Variants of a minibinder against an Actinomycetes PH domain-containing protein

The target was a Pleckstrin Homology (PH) domain-containing protein from Actinomycetes, or possibly one domain of it.

Target sequence: MTDVATRFPFRFDPVFRPVLALVGVRPATAWVVVTDRDLMIRYGPWRLRTARANVIAVELSGPYRWWRVIGPHVSMVDRGASFGSSTAGGICLRFGAPVPALVPGGRVRHPAATVTVADPPALARLLAVPDLS

Starting binder sequence: SFLLLILAYVMYKVVNELAYEKIVNDNDDDDKDGEKLDELYGKMKKTNKEIDRLIEKGEDEKVIKLAIKQMKKLLQ

Co-folded model of the target and the binder:
Amino acid sequence: MTDVATRFPFRFDPVFRPVLALVGVRPATAWVVVTDRDLMIRYGPWRLRTARANVIAVELSGPYRWWRVIGPHVSMVDRGASFGSSTAGGICLRFGAPVPALVPGGRVRHPAATVTVADPPALARLLAVPDLS
Amino acid sequence: SFLLLILAYVMYKVVNELAYEKIVNDNDDDDKDGEKLDELYGKMKKTNKEIDRLIEKGEDEKVIKLAIKQMKKLLQ
């Protein structure tokens, strides 16, 4: 049986697009993909991959102040990885087991990830109501 | 300009993450990694509070200068 993959693009506010493009974050290089078994985030050169079952909670968030969300960074609230491209809203994914995220091949692991996808409620609905494991 | 402010702060965030990984990679002791990460997150929290205050006051040039100063310190 073939896994069904659902792709969630990021929302990009026009004012931030030039700077994000300079660090490699563009619509073509920024997305979240969910399959039956996996969740994968791409945010330019930054990638996070984990089991779908490792996502144990979701929370919609925003709107944001731009300096608290735009660009790759660690959240000072929960030390989660944050991947922001828009101030309009996002979704926080909480992990059961921390996941490496912000440096390719890095050892620093993060217990959560926030992504400013274009449709945060749609991603939340998909993750909150799994069909089969 | 506003684009320069955005660029400086985004690059500051990128440099911060590289510095954290360097410290963890320089120490192969998991217990020491946790303590060093706690210390670094505490220092970053203080710096981010100052940057937040300066941005809200419209002190864009001070934010750019502080971001560059912190990047230089982290990169040595």

All structures, and all effects of mutations on binding, were computed rather than measured.

1. With Y20H, the binder's predicted association with the target deteriorated sharply relative to the starting design. Y20, in helix 1, had only grazed target V74 and V108, and the variant could not be placed reliably. Histidine is smaller and more polar, but such light contacts did not explain so large a loss.

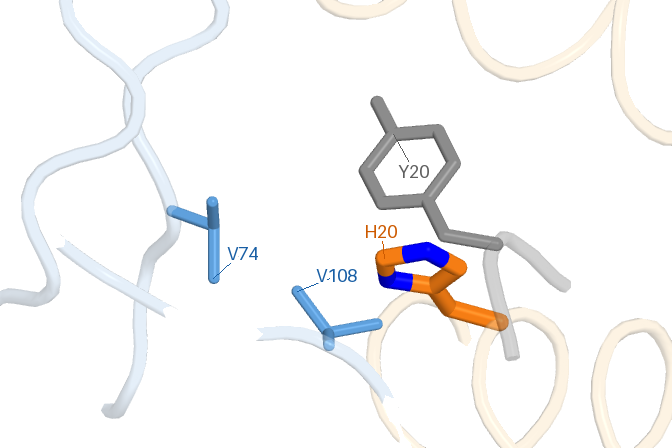
Y20H near target V74 and V108, with the old side chain in gray, the new one in orange and target residues in blue. These views use one predicted model apiece and draw its polar contacts as dashes; the text follows the consensus of the predictions, so the two can differ.

2. The D28N candidate's affinity was estimated to be close to that of the current lead, still the starting design. Neither residue at this loop position touched the target consistently, suggesting that the charge was dispensable. The mutation was not kept.

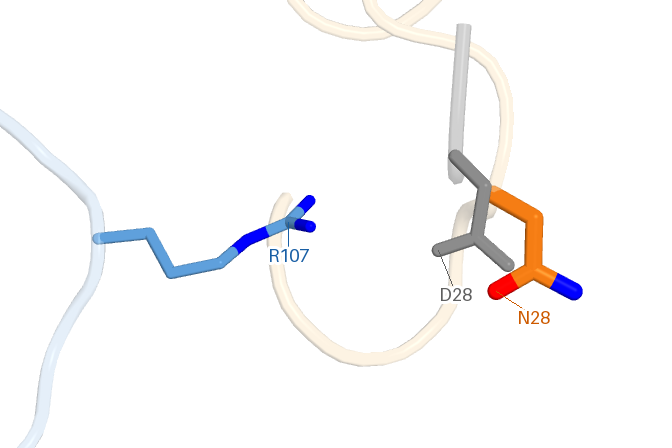
D28N, with target R107.

3. V14N was predicted to weaken binding greatly and was discarded. V14, in helix 1, had rested against target W46 and P72, whereas the variant gave no dependable binding geometry. A polar amide was probably ill suited to this nonpolar patch.

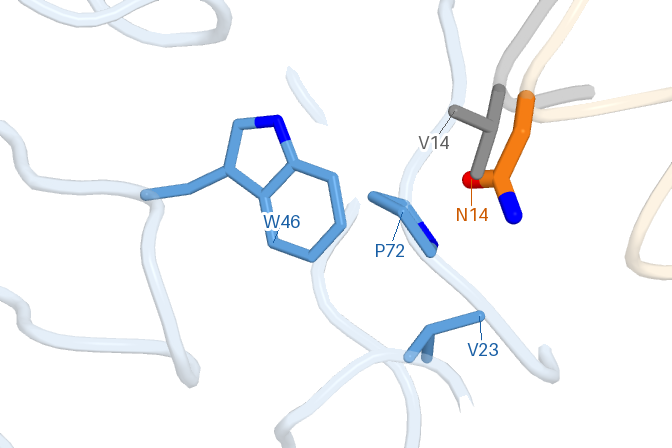
V14N, with target V23, W46 and P72.

4. For K45I, binding was expected to be on par with that of the current lead, which was retained. In helix 2, K45 had lain against target M76. Isoleucine only brushed it, but binder N48 gained contact with that methionine, perhaps compensating.

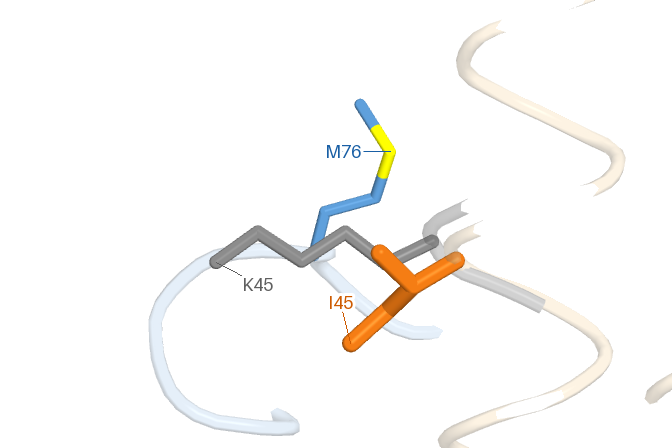
K45I, with target M76.

5. In the I55M candidate, modelled recognition of the target was far better. I55, in helix 2, had contacted target W67 alone, while methionine reached both W66 and W67. A flexible side chain without branching next to the backbone may fit these rings more easily. Other contacts shifted too: binder Y41 gained a hydrogen bond to the backbone of target S75, and binder E21 lost one to that of target V108. This candidate became the current lead.

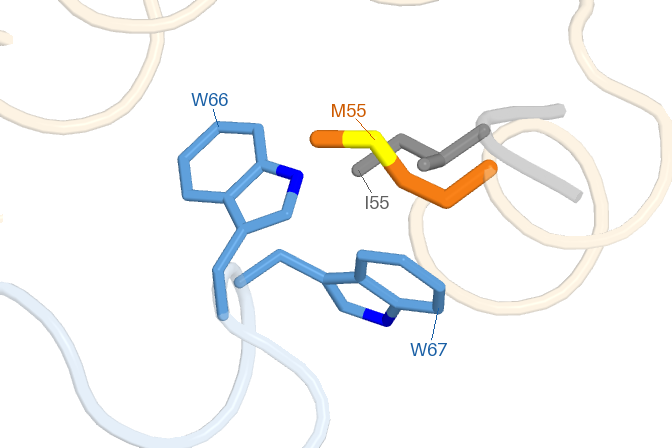
I55M, with target W66 and W67.

6. Computationally, the binder carrying D33P+L37K bound less favorably than the current lead and was dropped. In helix 2, D33 lost a salt bridge to target R107, and L37 lost a nonpolar contact with target V108. Proline can also disturb a helix, but neither mutation was tested alone.

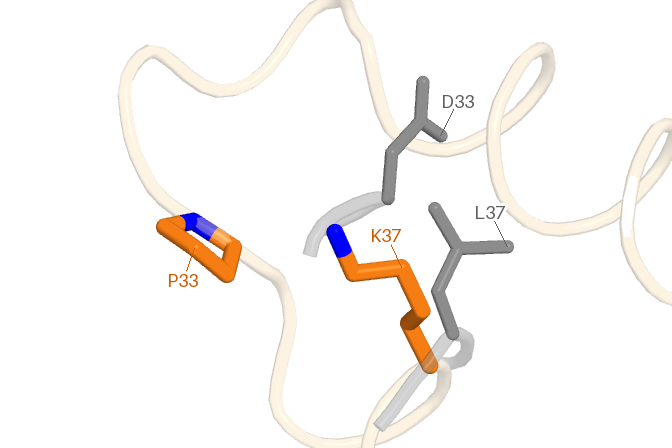
D33P+L37K, with the old binder superimposed on the new pose.

7. With M11R+D38T, predicted association deteriorated markedly, and the current lead stood. M11, in helix 1, had lightly touched target V23, and D38, in helix 2, had formed a salt bridge with target R79. Neither replacement made a lasting contact. Losing the ion pair, placing a charge near a nonpolar surface, or both could have been responsible.

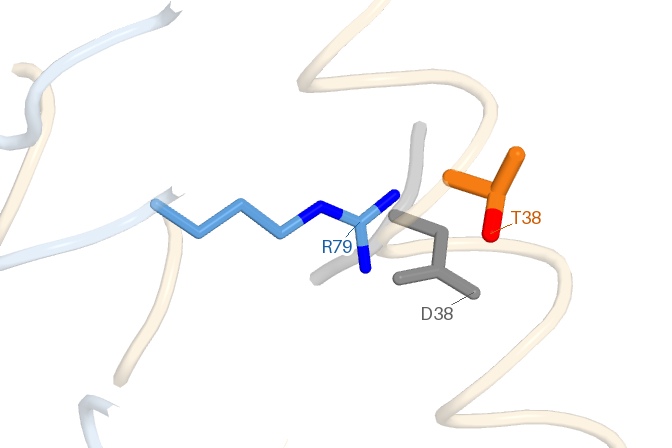
D38T, with target R79.

8. The affinity of D30A+M55I was estimated to be far below that of the current lead, so methionine stayed. D30A removed a marginal contact between helix 2 and target R107. The return to isoleucine gave up target W66, and binder Y41 lost its hydrogen bonds to the backbone of target S75 and M76. Candidate 5 pointed to the reversion as the likely cause, although D30A may have contributed.

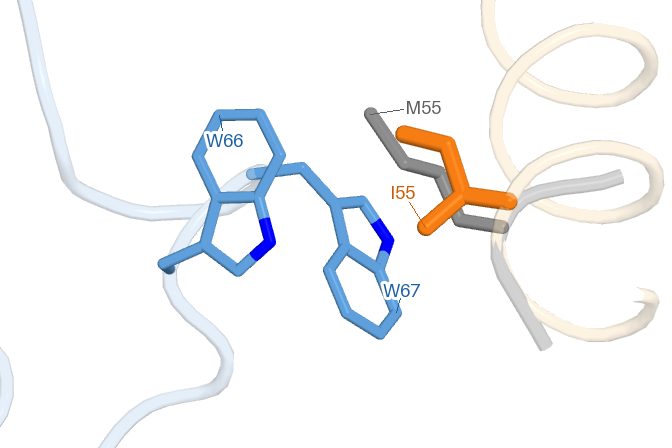
M55I, with target W66 and W67.

9. E17I was predicted to strengthen binding. E17, in helix 1, had hydrogen-bonded to the backbone of target V74 and touched target L102. Isoleucine gave up that bond but nestled among target W46, P72 and L102, a hydrophobic group that probably suited it better than a partly buried carboxylate. E17I joined I55M in the current lead.

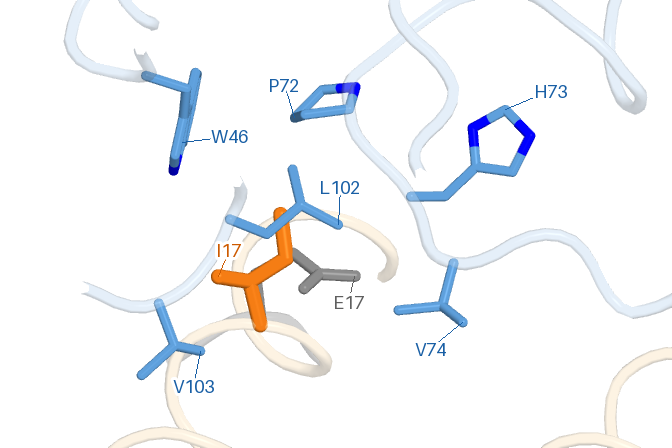
E17I, with target W46, P72, H73, V74, L102 and V103.

10. For D30Y+M55Y, binding was expected to be weaker than the current lead's, and neither mutation was kept. Binder D30 formed a salt bridge with target R107 in the lead, which tyrosine replaced with simple packing. Binder Y55 still met target W66 and W67 and added a hydrogen bond to W66. The lost charge or the bulkier ring may have outweighed that bond.

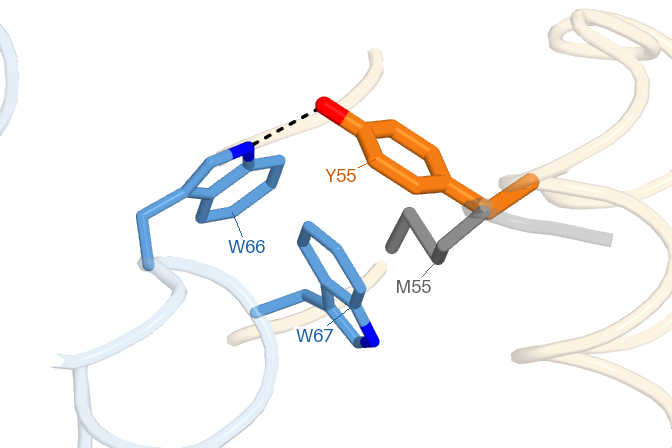
M55Y, with target W66 and W67.

11. In the E21A candidate, predicted recognition was intact, and the current lead was unchanged. Alanine touched target V103 from helix 1 as glutamate had, suggesting that the carboxylate added little.

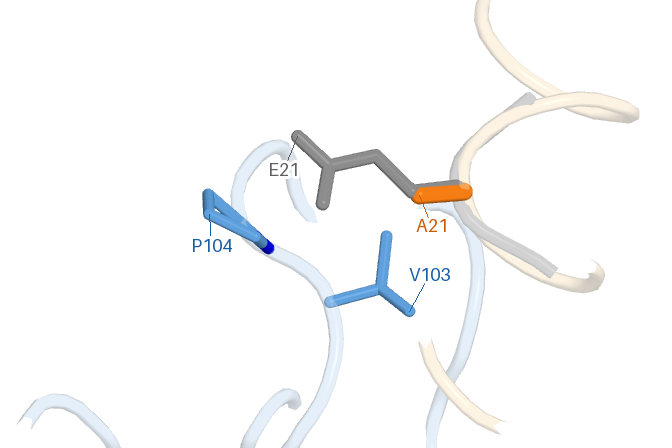
E21A, with target V103 and P104.

12. Computationally, the binder carrying D38E bound comparably to the current lead and did not replace it. The longer acid preserved the salt bridge to target R79. Hydrogen bonds from binder V24 and N27 to target R107, and from binder Y41 to target S75, disappeared without evident cost.

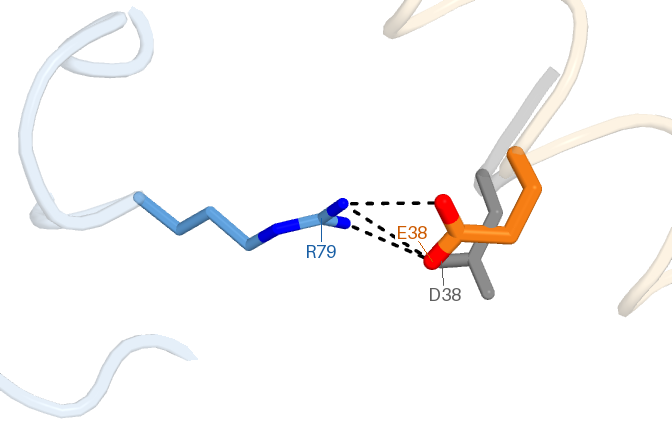
D38E, with target R79.

13. With F2T+E21N, modelled association seemed to hold, and the current lead remained. F2, at the start of helix 1, had leaned on target V15 and W66, and threonine kept neither contact. Binder N21 still met target V103. Both positions appeared tolerant.

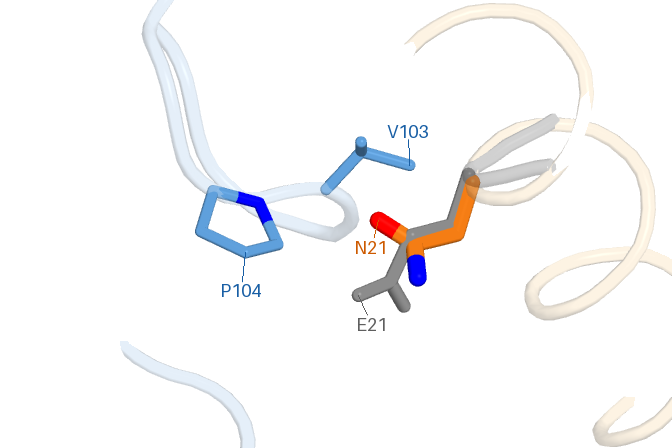
E21N, with target V103 and P104.

14. The affinity of Y9I+M55L was estimated to be near that of the current lead, and the pair was not adopted. In helix 1, I9 contacted target W66 and W67 as tyrosine had, and binder I6 gained target V15. Binder L55 touched only W67, so either reaching W66 from this position was not essential or Y9I offset the loss.

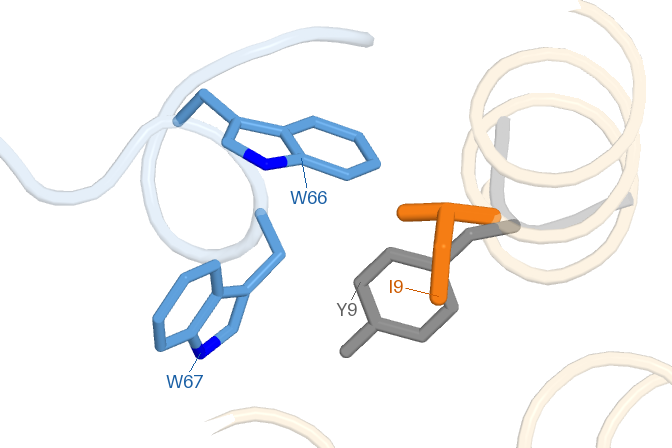
Y9I, with target W66 and W67.

15. F2K was predicted to leave binding essentially unchanged and was not carried forward. Contacts with target V15 and W66 again vanished, supporting the inference that this phenylalanine contributed little.

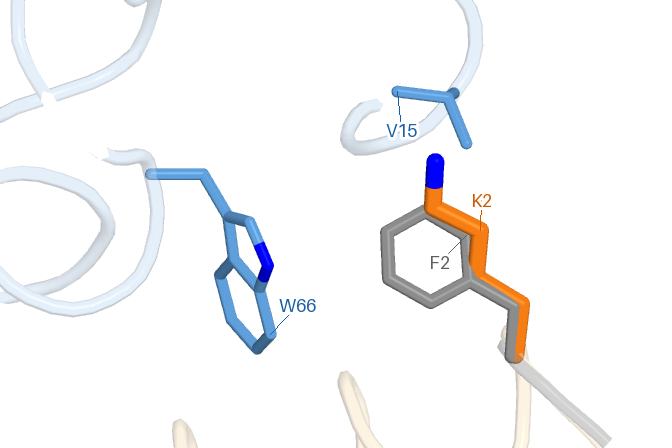
F2K, with target V15 and W66.

16. For L5M+N48I, binding was expected to be weaker than that of the current lead, which was kept. M5, in helix 1, still met target W66, and I48, in helix 2, still met target M76. Binder M44 and K49 even gained contacts with target V74 and M76, respectively, so the contacts did not explain the decline.

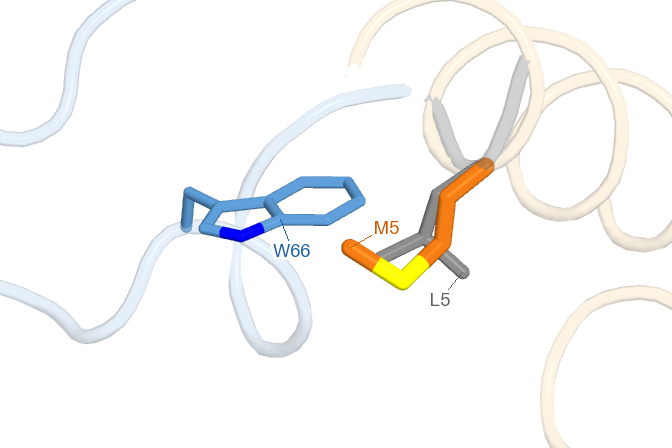
L5M, with target W66.

17. In the Y9V+D33A candidate, predicted recognition was better. The smaller valine retained target W66 and W67, while alanine gave up the salt bridge to target R107 and only skimmed that residue. Binder I6, Y20 and D28 gained contacts with target V15, V108 and R107, respectively, whereas binder I17, L37 and E56 lost theirs with target W46, V108 and R68. The binder may have settled into a better fit, but neither mutation could be credited alone. Both were carried forward.

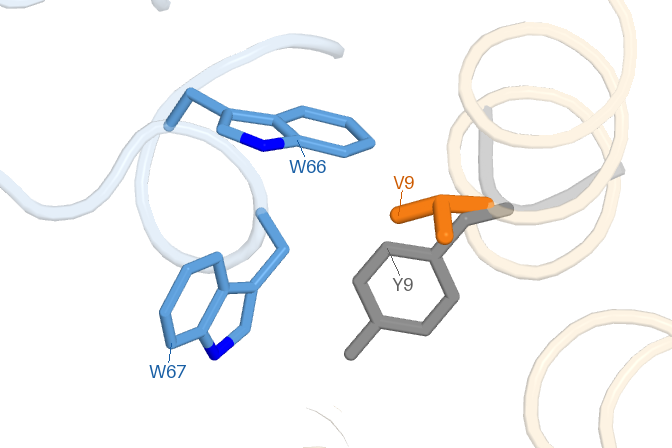
Y9V, with target W66 and W67.

18. Computationally, the binder carrying I51L bound about as well as the current lead and was not adopted. I51, in helix 2, had scarcely reached target W67, and leucine made no persistent contact. Binder E56 regained its salt bridge with target R68, with no apparent net benefit.

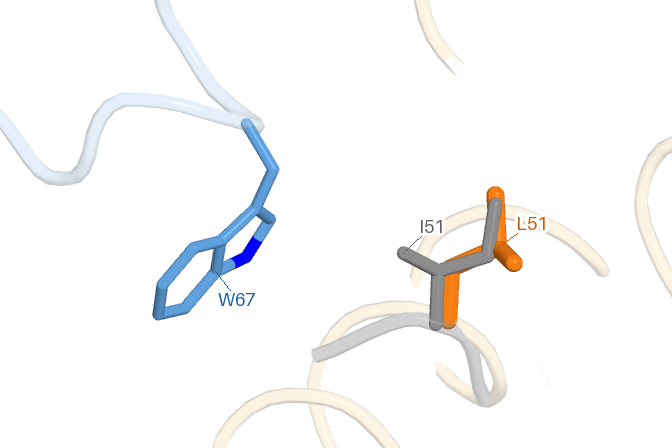
I51L, with target W67.

The best design overall was candidate 17, which carried Y9V+E17I+D33A+I55M and was predicted to bind far better than the starting design.

Final binder sequence: SFLLLILAVVMYKVVNILAYEKIVNDNDDDDKAGEKLDELYGKMKKTNKEIDRLMEKGEDEKVIKLAIKQMKKLLQ

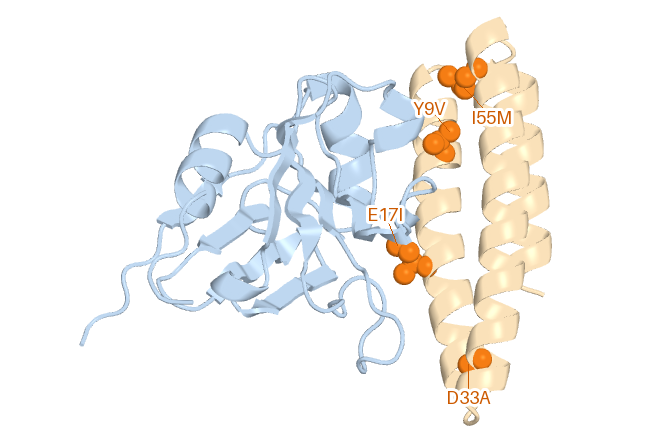
The whole final complex, with the target in pale blue, the binder in pale orange and side chains that differ from the start as orange spheres.

The predictions favored a largely hydrophobic face on binder helix 1, with valine at 14 against target W46 and P72, isoleucine at 17 against target P72 and L102, and tyrosine at 20 beside target V74 and V108. Target W66 and W67 were well served by methionine at binder position 55, with a small aliphatic residue sufficient at 9. An acid of either length at binder position 38 paired with target R79, although its removal was tested only alongside another mutation. Binder I6, K13, Y41 and D52 also lined the interface but were never varied, while positions 2 and 21 tolerated varied side chains.

The predictions argued against asparagine at binder position 14, glutamate at 17, histidine at 20 and isoleucine at 55. They also disfavored D33P+L37K, M11R+D38T, D30Y+M55Y and L5M+N48I, though only as pairs.